Engineer: The starting design is a 65-residue minibinder against the UPF0311 protein KA388_00275 from Pseudomonadota.

Target sequence, possibly one domain of the protein: MQTLQSTPLMVLKLNVSFAEMIDIGSTPVGRRRIVPVSGGQFSGARLNGIVRPGGADWVLNRADGVMLVDVRLTLETDDKVLIYLSYQGSFRATPDVMLRFARGERLDDKEYQLRTVARFETGDARYRWLTDMLVVGAGLQRAEGVEYHLFEIL

Starting binder: SAEAEAEMQTPEYKKRYEKVKKVVKKRAKESGQDPAFYLLMMDDVIEYWVNLLGMTPSEVLDLIG

Modelled complex:
């Protein structure tokens, strides 16, 4: 059986605005919430810059206990290129860990999995290499916000 | 269930829910937990445990806070 190789692409740190969260409520597909992203930054060997305001996470809490993330962002590189980033994924943990999290208790990184797949678009030739790349990510809960580690699939 | 949905609409449940939410917020802050997810997870746990585990909404609030 073959395995996939990956290499680090960037670390993405998001600032979210729960005070401005929009709660659509329960729907046949789950509970829908929209959590605005107010900013952030990204860094890596080939990618460095900030997250522009105006993006959001279209969160769906499924009835089976899985939380789906669906995020669209505008990134601005240090050399002022605009990049569209779209990613989707899931947050998964055991029911006991979910209860501890719901109680406001601290979780170890190994107790949950936040996993994503991402796509990029840009109109600038300096970063067009991103548009054909397959990218996966791992999200980590930090006191300052969610920290995503993104990897290029080779 | 219809019974669980009816309970969650009551003023009594809503008052208790807000009280538990305040307790969880304080606990999260004191534990250094990322505040980005606790609000999302509290409602997820209530819905999950009511719908799949057969608990009443009040029983789940007892477990949380």
């Amino acid at each position: 059986m073959q395995t996939l190789q990956s290499t680090p692409l960037m670390v993405l740190k998001l600032n979210v605005s729960f005070a401005e969260m929009i709660d659509i409520g329960s729907t046949p597909v789950g509970r829908r919430r929209i959590v605005p992203v107010s900013g952030g930054q990204f860094s890596g060997a080939r990618l460095n810059g900030i997250v522009r305001p105006g993006g959001a996470d279209w969160v769906l809490n499924r009835a089976d206990g899985v939380m789906l993330v669906d995020v669209r962002l505008t990134l601005e590189t240090d050399d002022k290129v605009l990049i569209y980033l779209s990613y989707q994924g899931s947050f998964r943990a055991t029911p006991d860990v979910m209860l501890r999290f719901a109680r406001g208790e601290r979780l170890d990184d190994k107790e949950y999995q936040l996993r994503t797949v991402a796509r990029f678009e840009t109109g600038d030739a300096r970063y067009r290499w991103l548009t054909d790349m397959l990218v996966v990510g791992a999200g980590l809960q930090r006191a300052e916000g969610v920290e995503y580690h993104l990897f290029e699939i080779l | 269930s219809a019974e669980a949905e009816a309970e969650m609409q009551t003023p009594e449940y809503k008052k208790r829910y807000e009280k538990v939410k305040k307790v969880v917020k304080k606990r999260a802050k004191e534990s250094g937990q990322d505040p980005a997810f606790y609000l999302l997870m509290m409602d997820d746990v209530i819905e999950y445990w009511v719908n799949l585990l057969g608990m009443t909404p009040s029983e789940v609030l007892d477990l949380i806070g």

How does it sit?

Analyst: Every structure and binding outcome here is a computed prediction, and none comes from an assay. The binder's helix 3 supplies most of the interface. Its Ala36, Phe37, Leu40, Met41, Val45 and Trp49 lie on a largely nonpolar target surface that includes Phe18, Met67, Met98, Leu99 and Phe101, with target Arg31, Arg33 and Asn61 alongside. Binder helices 2 and 4 meet the target around its Arg103, where a helix gives way to a loop.

Engineer: Call the best design so far the parent sequence, and compare each step with it. Is the L63W variant worse at binding?

Analyst: Yes, it is predicted to be worse. Binder Leu63, in helix 4, rests against target Leu99, and its backbone hydrogen-bonds to target Arg103. Tryptophan may be too bulky here, but the variant has no reliable pose to confirm that. Leucine stays.

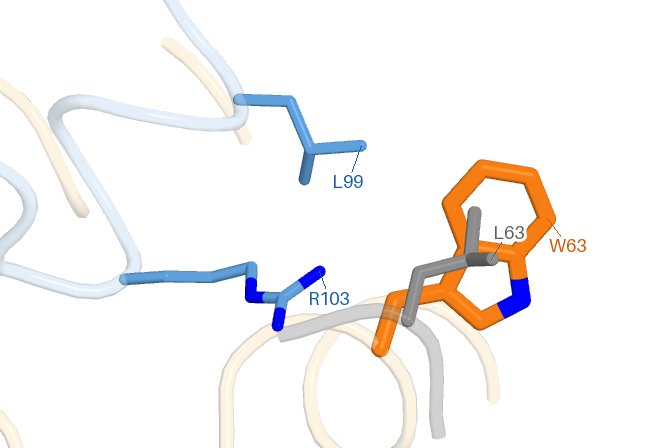
L63W beside target Leu99 and Arg103, with the old side chain gray, the new one orange and target residues blue. These views use one predicted model apiece and draw its polar contacts as dashes; the text counts only contacts that most of the models share.

Engineer: Judge the R27P variant: does binding to the target drop?

Analyst: Yes, predicted binding drops. Binder Arg27, in helix 2, lies against target Arg103 and Gly104 and hydrogen-bonds to the Arg103 backbone. Proline cannot donate that bond and tends to disrupt helices. Either could matter, though the variant's placement is uncertain.

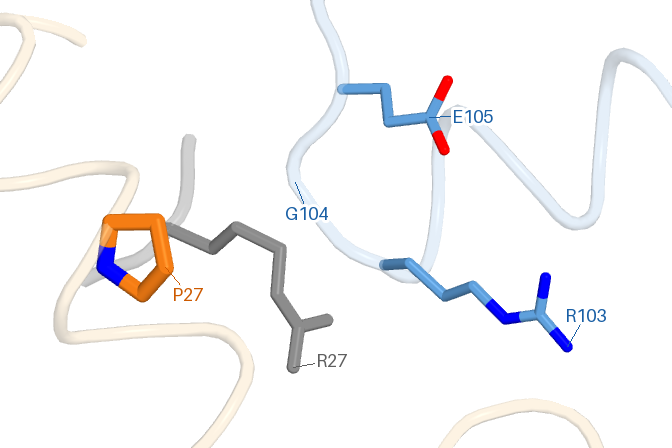
R27P with target Arg103, Gly104 and Glu105.

Engineer: Assume R27T is introduced instead. Is binding predicted to drop?

Analyst: Yes, it is predicted to drop, again without a dependable pose. Threonine is less disruptive to a helix than proline, but much shorter than arginine. That suggests the position needs to reach the target backbone, so the parent sequence keeps Arg27.

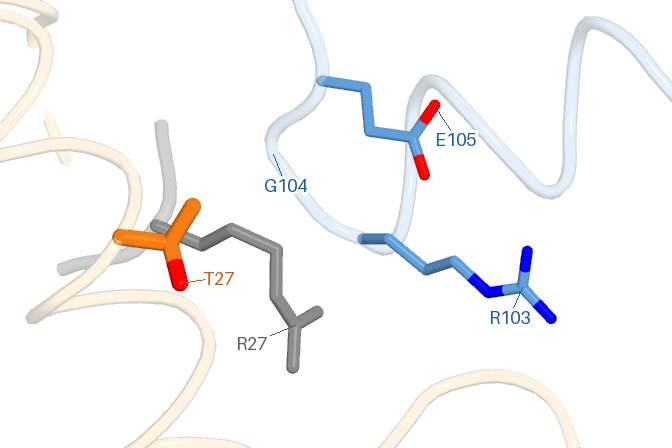
R27T with target Arg103, Gly104 and Glu105.

Engineer: Is it true that M41G would leave binding unaffected?

Analyst: No, binding is expected to drop. Binder Met41, in helix 3, nestles among target Met67, Phe91, Met98 and Phe101. Glycine has no side chain to fill that hydrophobic space and also loosens helices. Both are plausible causes, although the variant cannot be placed with confidence.

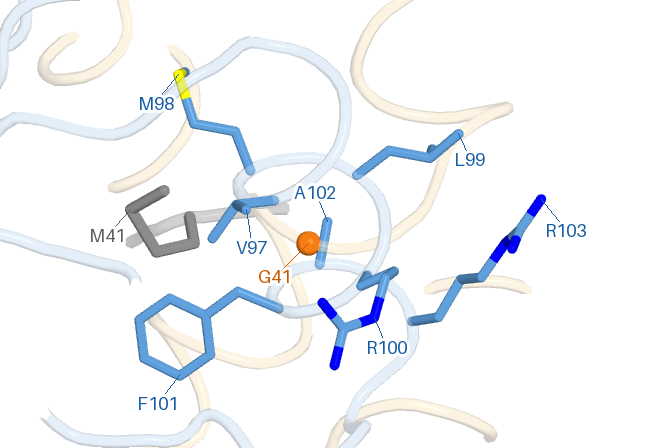
M41G laid onto the parent sequence's pose, with target residues including Met98, Leu99, Phe101 and Ala102.

Engineer: Would ordering D44V give me a better binder than I have now?

Analyst: Yes, a better binder by prediction. Binder Asp44, in helix 3, touches target Asn61 and hydrogen-bonds to it. Valine keeps the contact without the bond. Elsewhere, binder Leu40 gains target Met21, binder Asp43 loses its salt bridge to target Arg31, and binder Arg27 stops leaning on target Arg103. Next to a hydrophobic patch, stripping water from a carboxylate may cost more than its hydrogen bond returns. D44V enters the parent sequence.

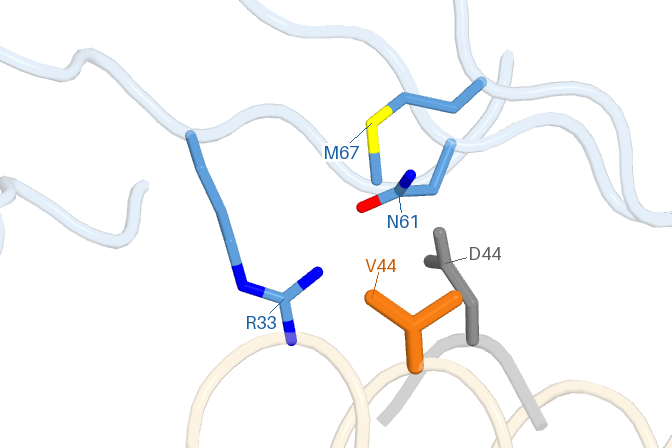
D44V with target Arg33, Asn61 and Met67.

Engineer: Is the V45Y variant worse at binding than this new parent sequence?

Analyst: Yes, it is predicted to be worse. Binder Val45, in helix 3, sits against target Met98, Leu99 and Ala102, and tyrosine meets the same residues. Binder Val44 gains target Met67, while binder Arg27 moves against target Arg103, bringing like charges close. These contacts don't clearly explain the loss, though the ring may be too large for the site. Valine stays.

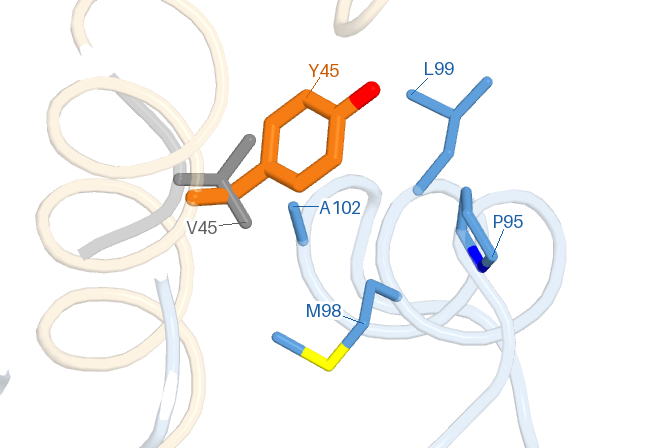
V45Y with target Pro95, Met98, Leu99 and Ala102.

Engineer: Judge R27Y: does binding drop?

Analyst: Yes, computed binding drops sharply. In the parent sequence, Arg27 touches target Gly104 and still bonds to the backbone of target Arg103. The tyrosine variant yields no trustworthy pose. With proline, threonine and tyrosine all falling short, the likely preference is for a long, flexible hydrogen-bond donor.

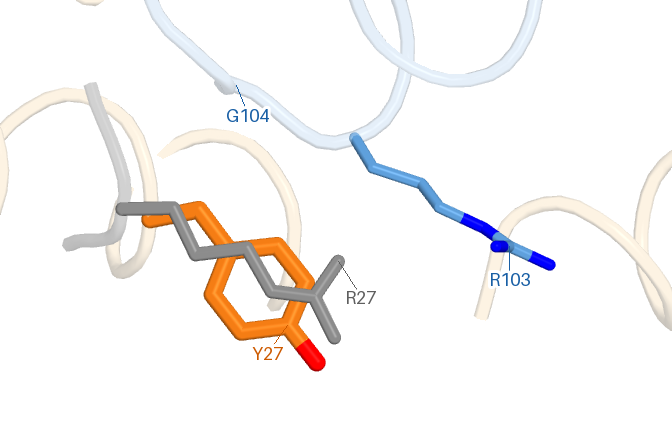
R27Y with target Arg103 and Gly104.

Engineer: Suppose L40F is introduced. Is binding predicted to drop?

Analyst: No, it is predicted to rise. Binder Leu40, in helix 3, now contacts target Phe18, Met21 and Arg33. Phenylalanine keeps those and also reaches target Met67. Binder Ala36, Tyr38 and Val44 pick up target Ala19, Glu105 and Met67, respectively. The broad ring probably fills this mostly hydrophobic site more completely. L40F is carried forward with D44V.

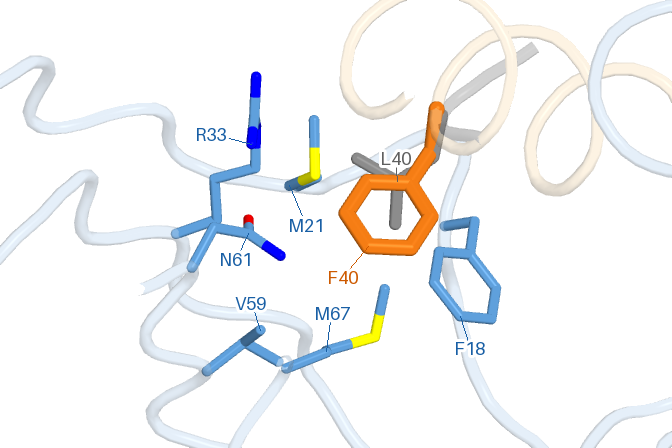
L40F among target residues including Phe18, Met21, Arg33 and Met67.

Engineer: Is it true that M41E would leave binding unaffected?

Analyst: No, modelled binding falls steeply. Binder Met41 contacts target Met67, Met98 and Phe101, whereas glutamate retains only Phe101. Binder Ala36 and Tyr38 also lose target Ala19 and Glu105, and a new hydrogen bond from binder Glu47 to target Ser26 does not compensate. Together with glycine, this suggests the site needs nonpolar bulk, with a buried charge adding a further penalty.

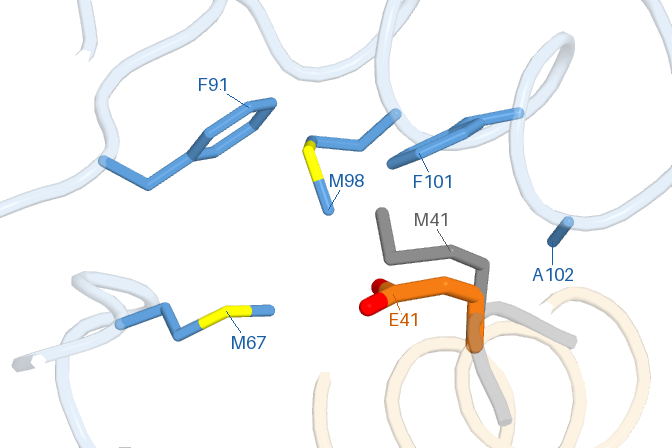
M41E with target Met67, Phe91, Met98, Phe101 and Ala102.

Engineer: Would ordering I64D give me a better binder?

Analyst: No, a far worse one is predicted. Binder Ile64, in helix 4, covers target Ala102 and Arg103. Aspartate keeps only Arg103, and binder Tyr38 slips off target Glu105. An acid beside an arginine may look attractive, but nonpolar coverage appears to matter more here.

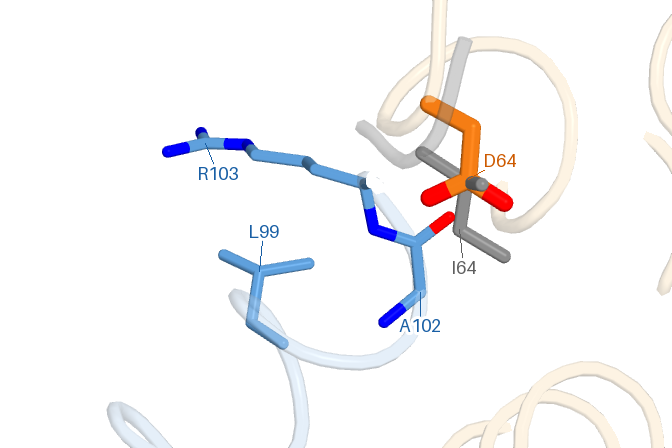
I64D with target Leu99, Ala102 and Arg103.

Engineer: Is I64Q worse at binding than the parent sequence?

Analyst: Yes, much worse in the predictions. Glutamine only grazes target Leu99, Ala102 and Arg103, and binder Tyr38 loses its contact and hydrogen bond with target Glu105. Because glutamine is neutral, charge alone cannot explain both losses at this position. The isoleucine's hydrophobic fit is the likelier factor, and it stays.

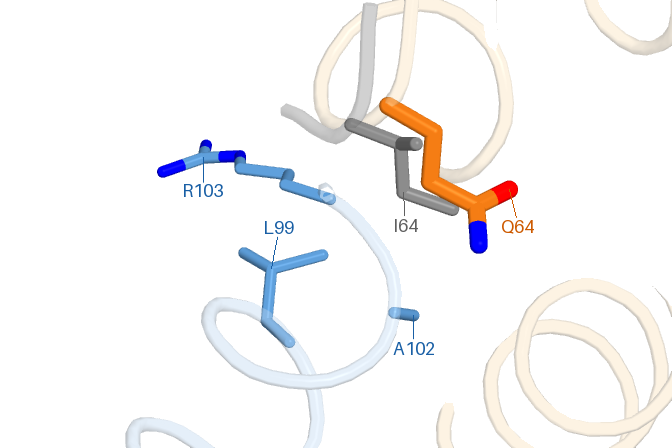
I64Q with target Leu99, Ala102 and Arg103.

Engineer: Judge the E47Q variant: does binding drop?

Analyst: Yes, predicted binding drops by a large margin. Binder Glu47, in helix 3, forms salt bridges with target Arg31 and Arg33. Glutamine gives those up and hydrogen-bonds to the backbone of target Asn61. Binder Asp43 takes over the arginines, without rescuing the variant. Since the substitution preserves size, the negative charge at this particular position seems important.

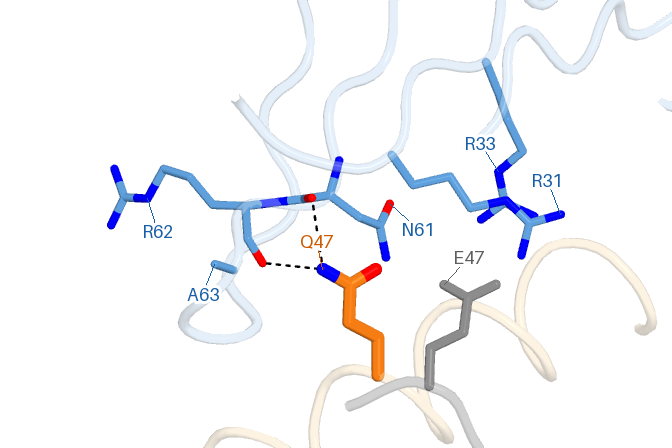
E47Q with target residues including Arg31, Arg33 and Asn61.

Engineer: Assume L63Q is introduced. Is binding predicted to drop?

Analyst: Yes, it is predicted to drop. Like binder Leu63, glutamine touches target Leu99 and keeps the backbone bond to target Arg103, but neighboring binder Ile64 no longer rests on Arg103. A polar amide is probably a poorer partner for Leu99. Taken with tryptophan, this points to a medium-sized hydrophobic side chain.

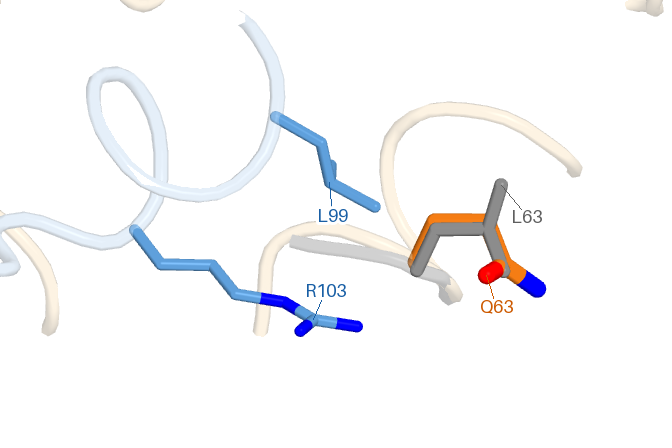
L63Q with target Leu99 and Arg103.

Engineer: Would V44N leave binding unaffected?

Analyst: No, binding is expected to fall a long way. Binder Val44 now lies against target Met67. Asparagine trades that for hydrogen bonds to target Arg33 and Asn61. Meanwhile, binder Met41 loses Met67 and binder Glu47 loses its salt bridge to Arg33. Both aspartate and asparagine make hydrogen bonds here yet trail valine, which suggests a nonpolar side chain suits the position better.

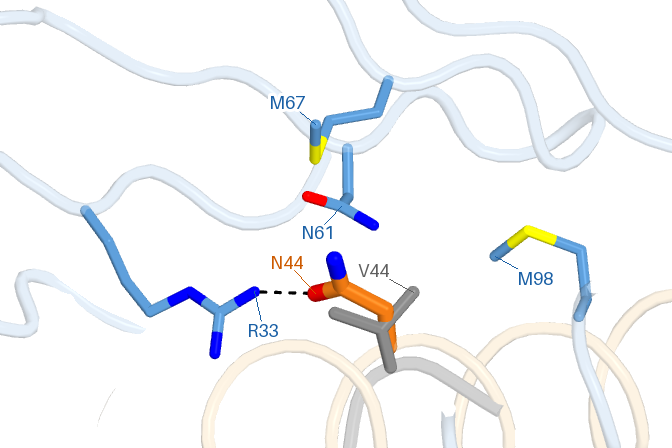
V44N with target Arg33, Asn61, Met67 and Met98.

Engineer: Would ordering F37K give me a better binder?

Analyst: No, a roughly equivalent one is predicted. Binder Phe37, in helix 3, contacts target Phe18, Phe101 and Gln141. Lysine still lies against both rings, and it hydrogen-bonds to Gln141 and the backbones of target Arg142 and Gly145. Its carbon chain and polar tip may together make up for the lost ring. The parent sequence keeps Phe37.

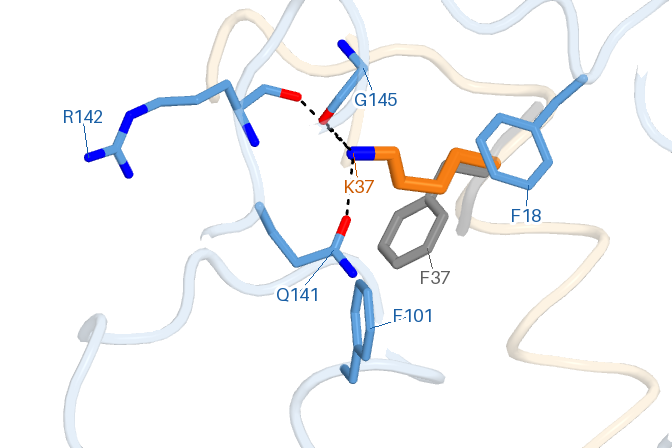
F37K with target Phe18, Phe101, Gln141, Arg142 and Gly145.

Engineer: Is the E47D variant worse at binding?

Analyst: Yes, it is predicted to be worse, although aspartate preserves the salt bridges to target Arg31 and Arg33. Other contacts shift, with binder Tyr38 no longer resting on target Glu105. The loss is smaller than with glutamine, consistent with charge mattering most and glutamate's extra length giving better geometry. Binder Glu47 stays.

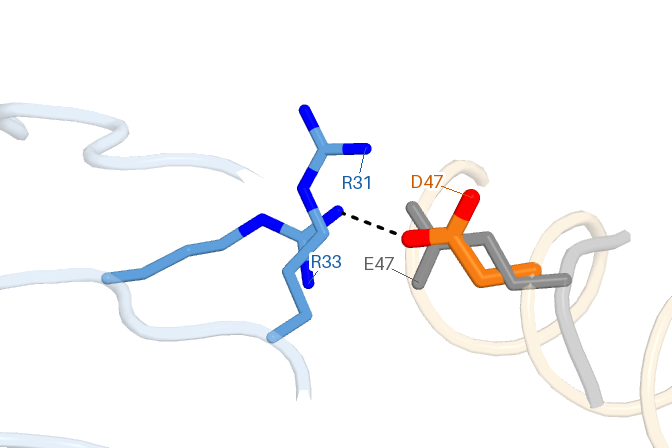
E47D with target Arg31 and Arg33.

Engineer: Judge Y38A: does binding drop?

Analyst: No, predicted binding climbs greatly. Binder Tyr38, in helix 3, contacts target Phe101, Gly104 and Glu105 and bonds to the Glu105 backbone. Alanine merely brushes target Phe101, Ala102 and Gly104. Binder Ser31 gains a hydrogen bond to the Gly104 backbone, and binder Arg27 shifts from Gly104 onto target Arg103. Removing the ring may let helix 2 settle against the target loop, though the contacts alone don't account for so large a gain. Y38A is kept.

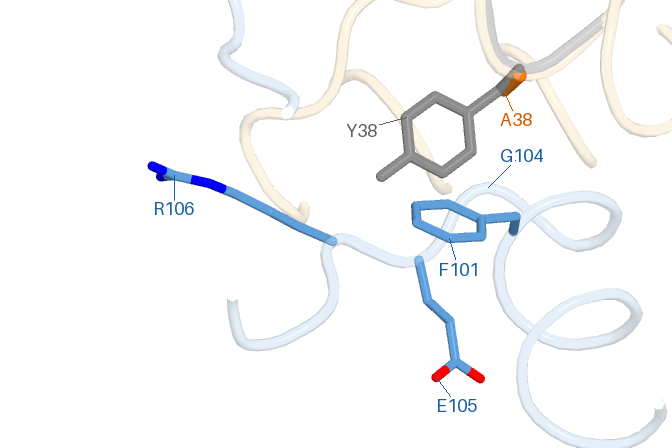
Y38A with target Phe101, Gly104, Glu105 and Arg106.

Engineer: Which design is best overall?

Analyst: D44V/L40F/Y38A, which has a confidently modelled interface and is predicted to bind far better than the start.

Its sequence: SAEAEAEMQTPEYKKRYEKVKKVVKKRAKESGQDPAFALFMMDVVIEYWVNLLGMTPSEVLDLIG

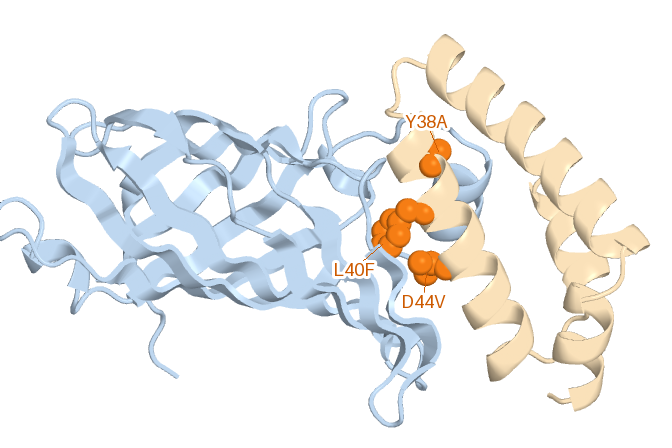
The whole complex, with the target pale blue, the binder pale orange and the D44V/L40F/Y38A side chains as orange spheres.

Engineer: What does this target want from a binder?

Analyst: The predictions favor a hydrophobic face on binder helix 3, covering target Phe18, Met21, Met67, Met98, Phe101 and Ala102. That means an aromatic ring at binder position 40, methionine at 41 and compact valines at 44 and 45. Position 38 does better small, while 37 accepts phenylalanine or lysine. Beside that face, binder Glu47 offers the charge and reach to pair with target Arg31 and Arg33.

Around target Leu99, Ala102 and Arg103, they favor aliphatic side chains at binder positions 63 and 64, with binder Arg27 donating a hydrogen bond to the target backbone. They argue against polar or charged residues at 41, 44, 63 and 64, glycine at 41, large rings at 45 and 63, neutralizing or shortening Glu47, and proline, threonine or tyrosine at 27.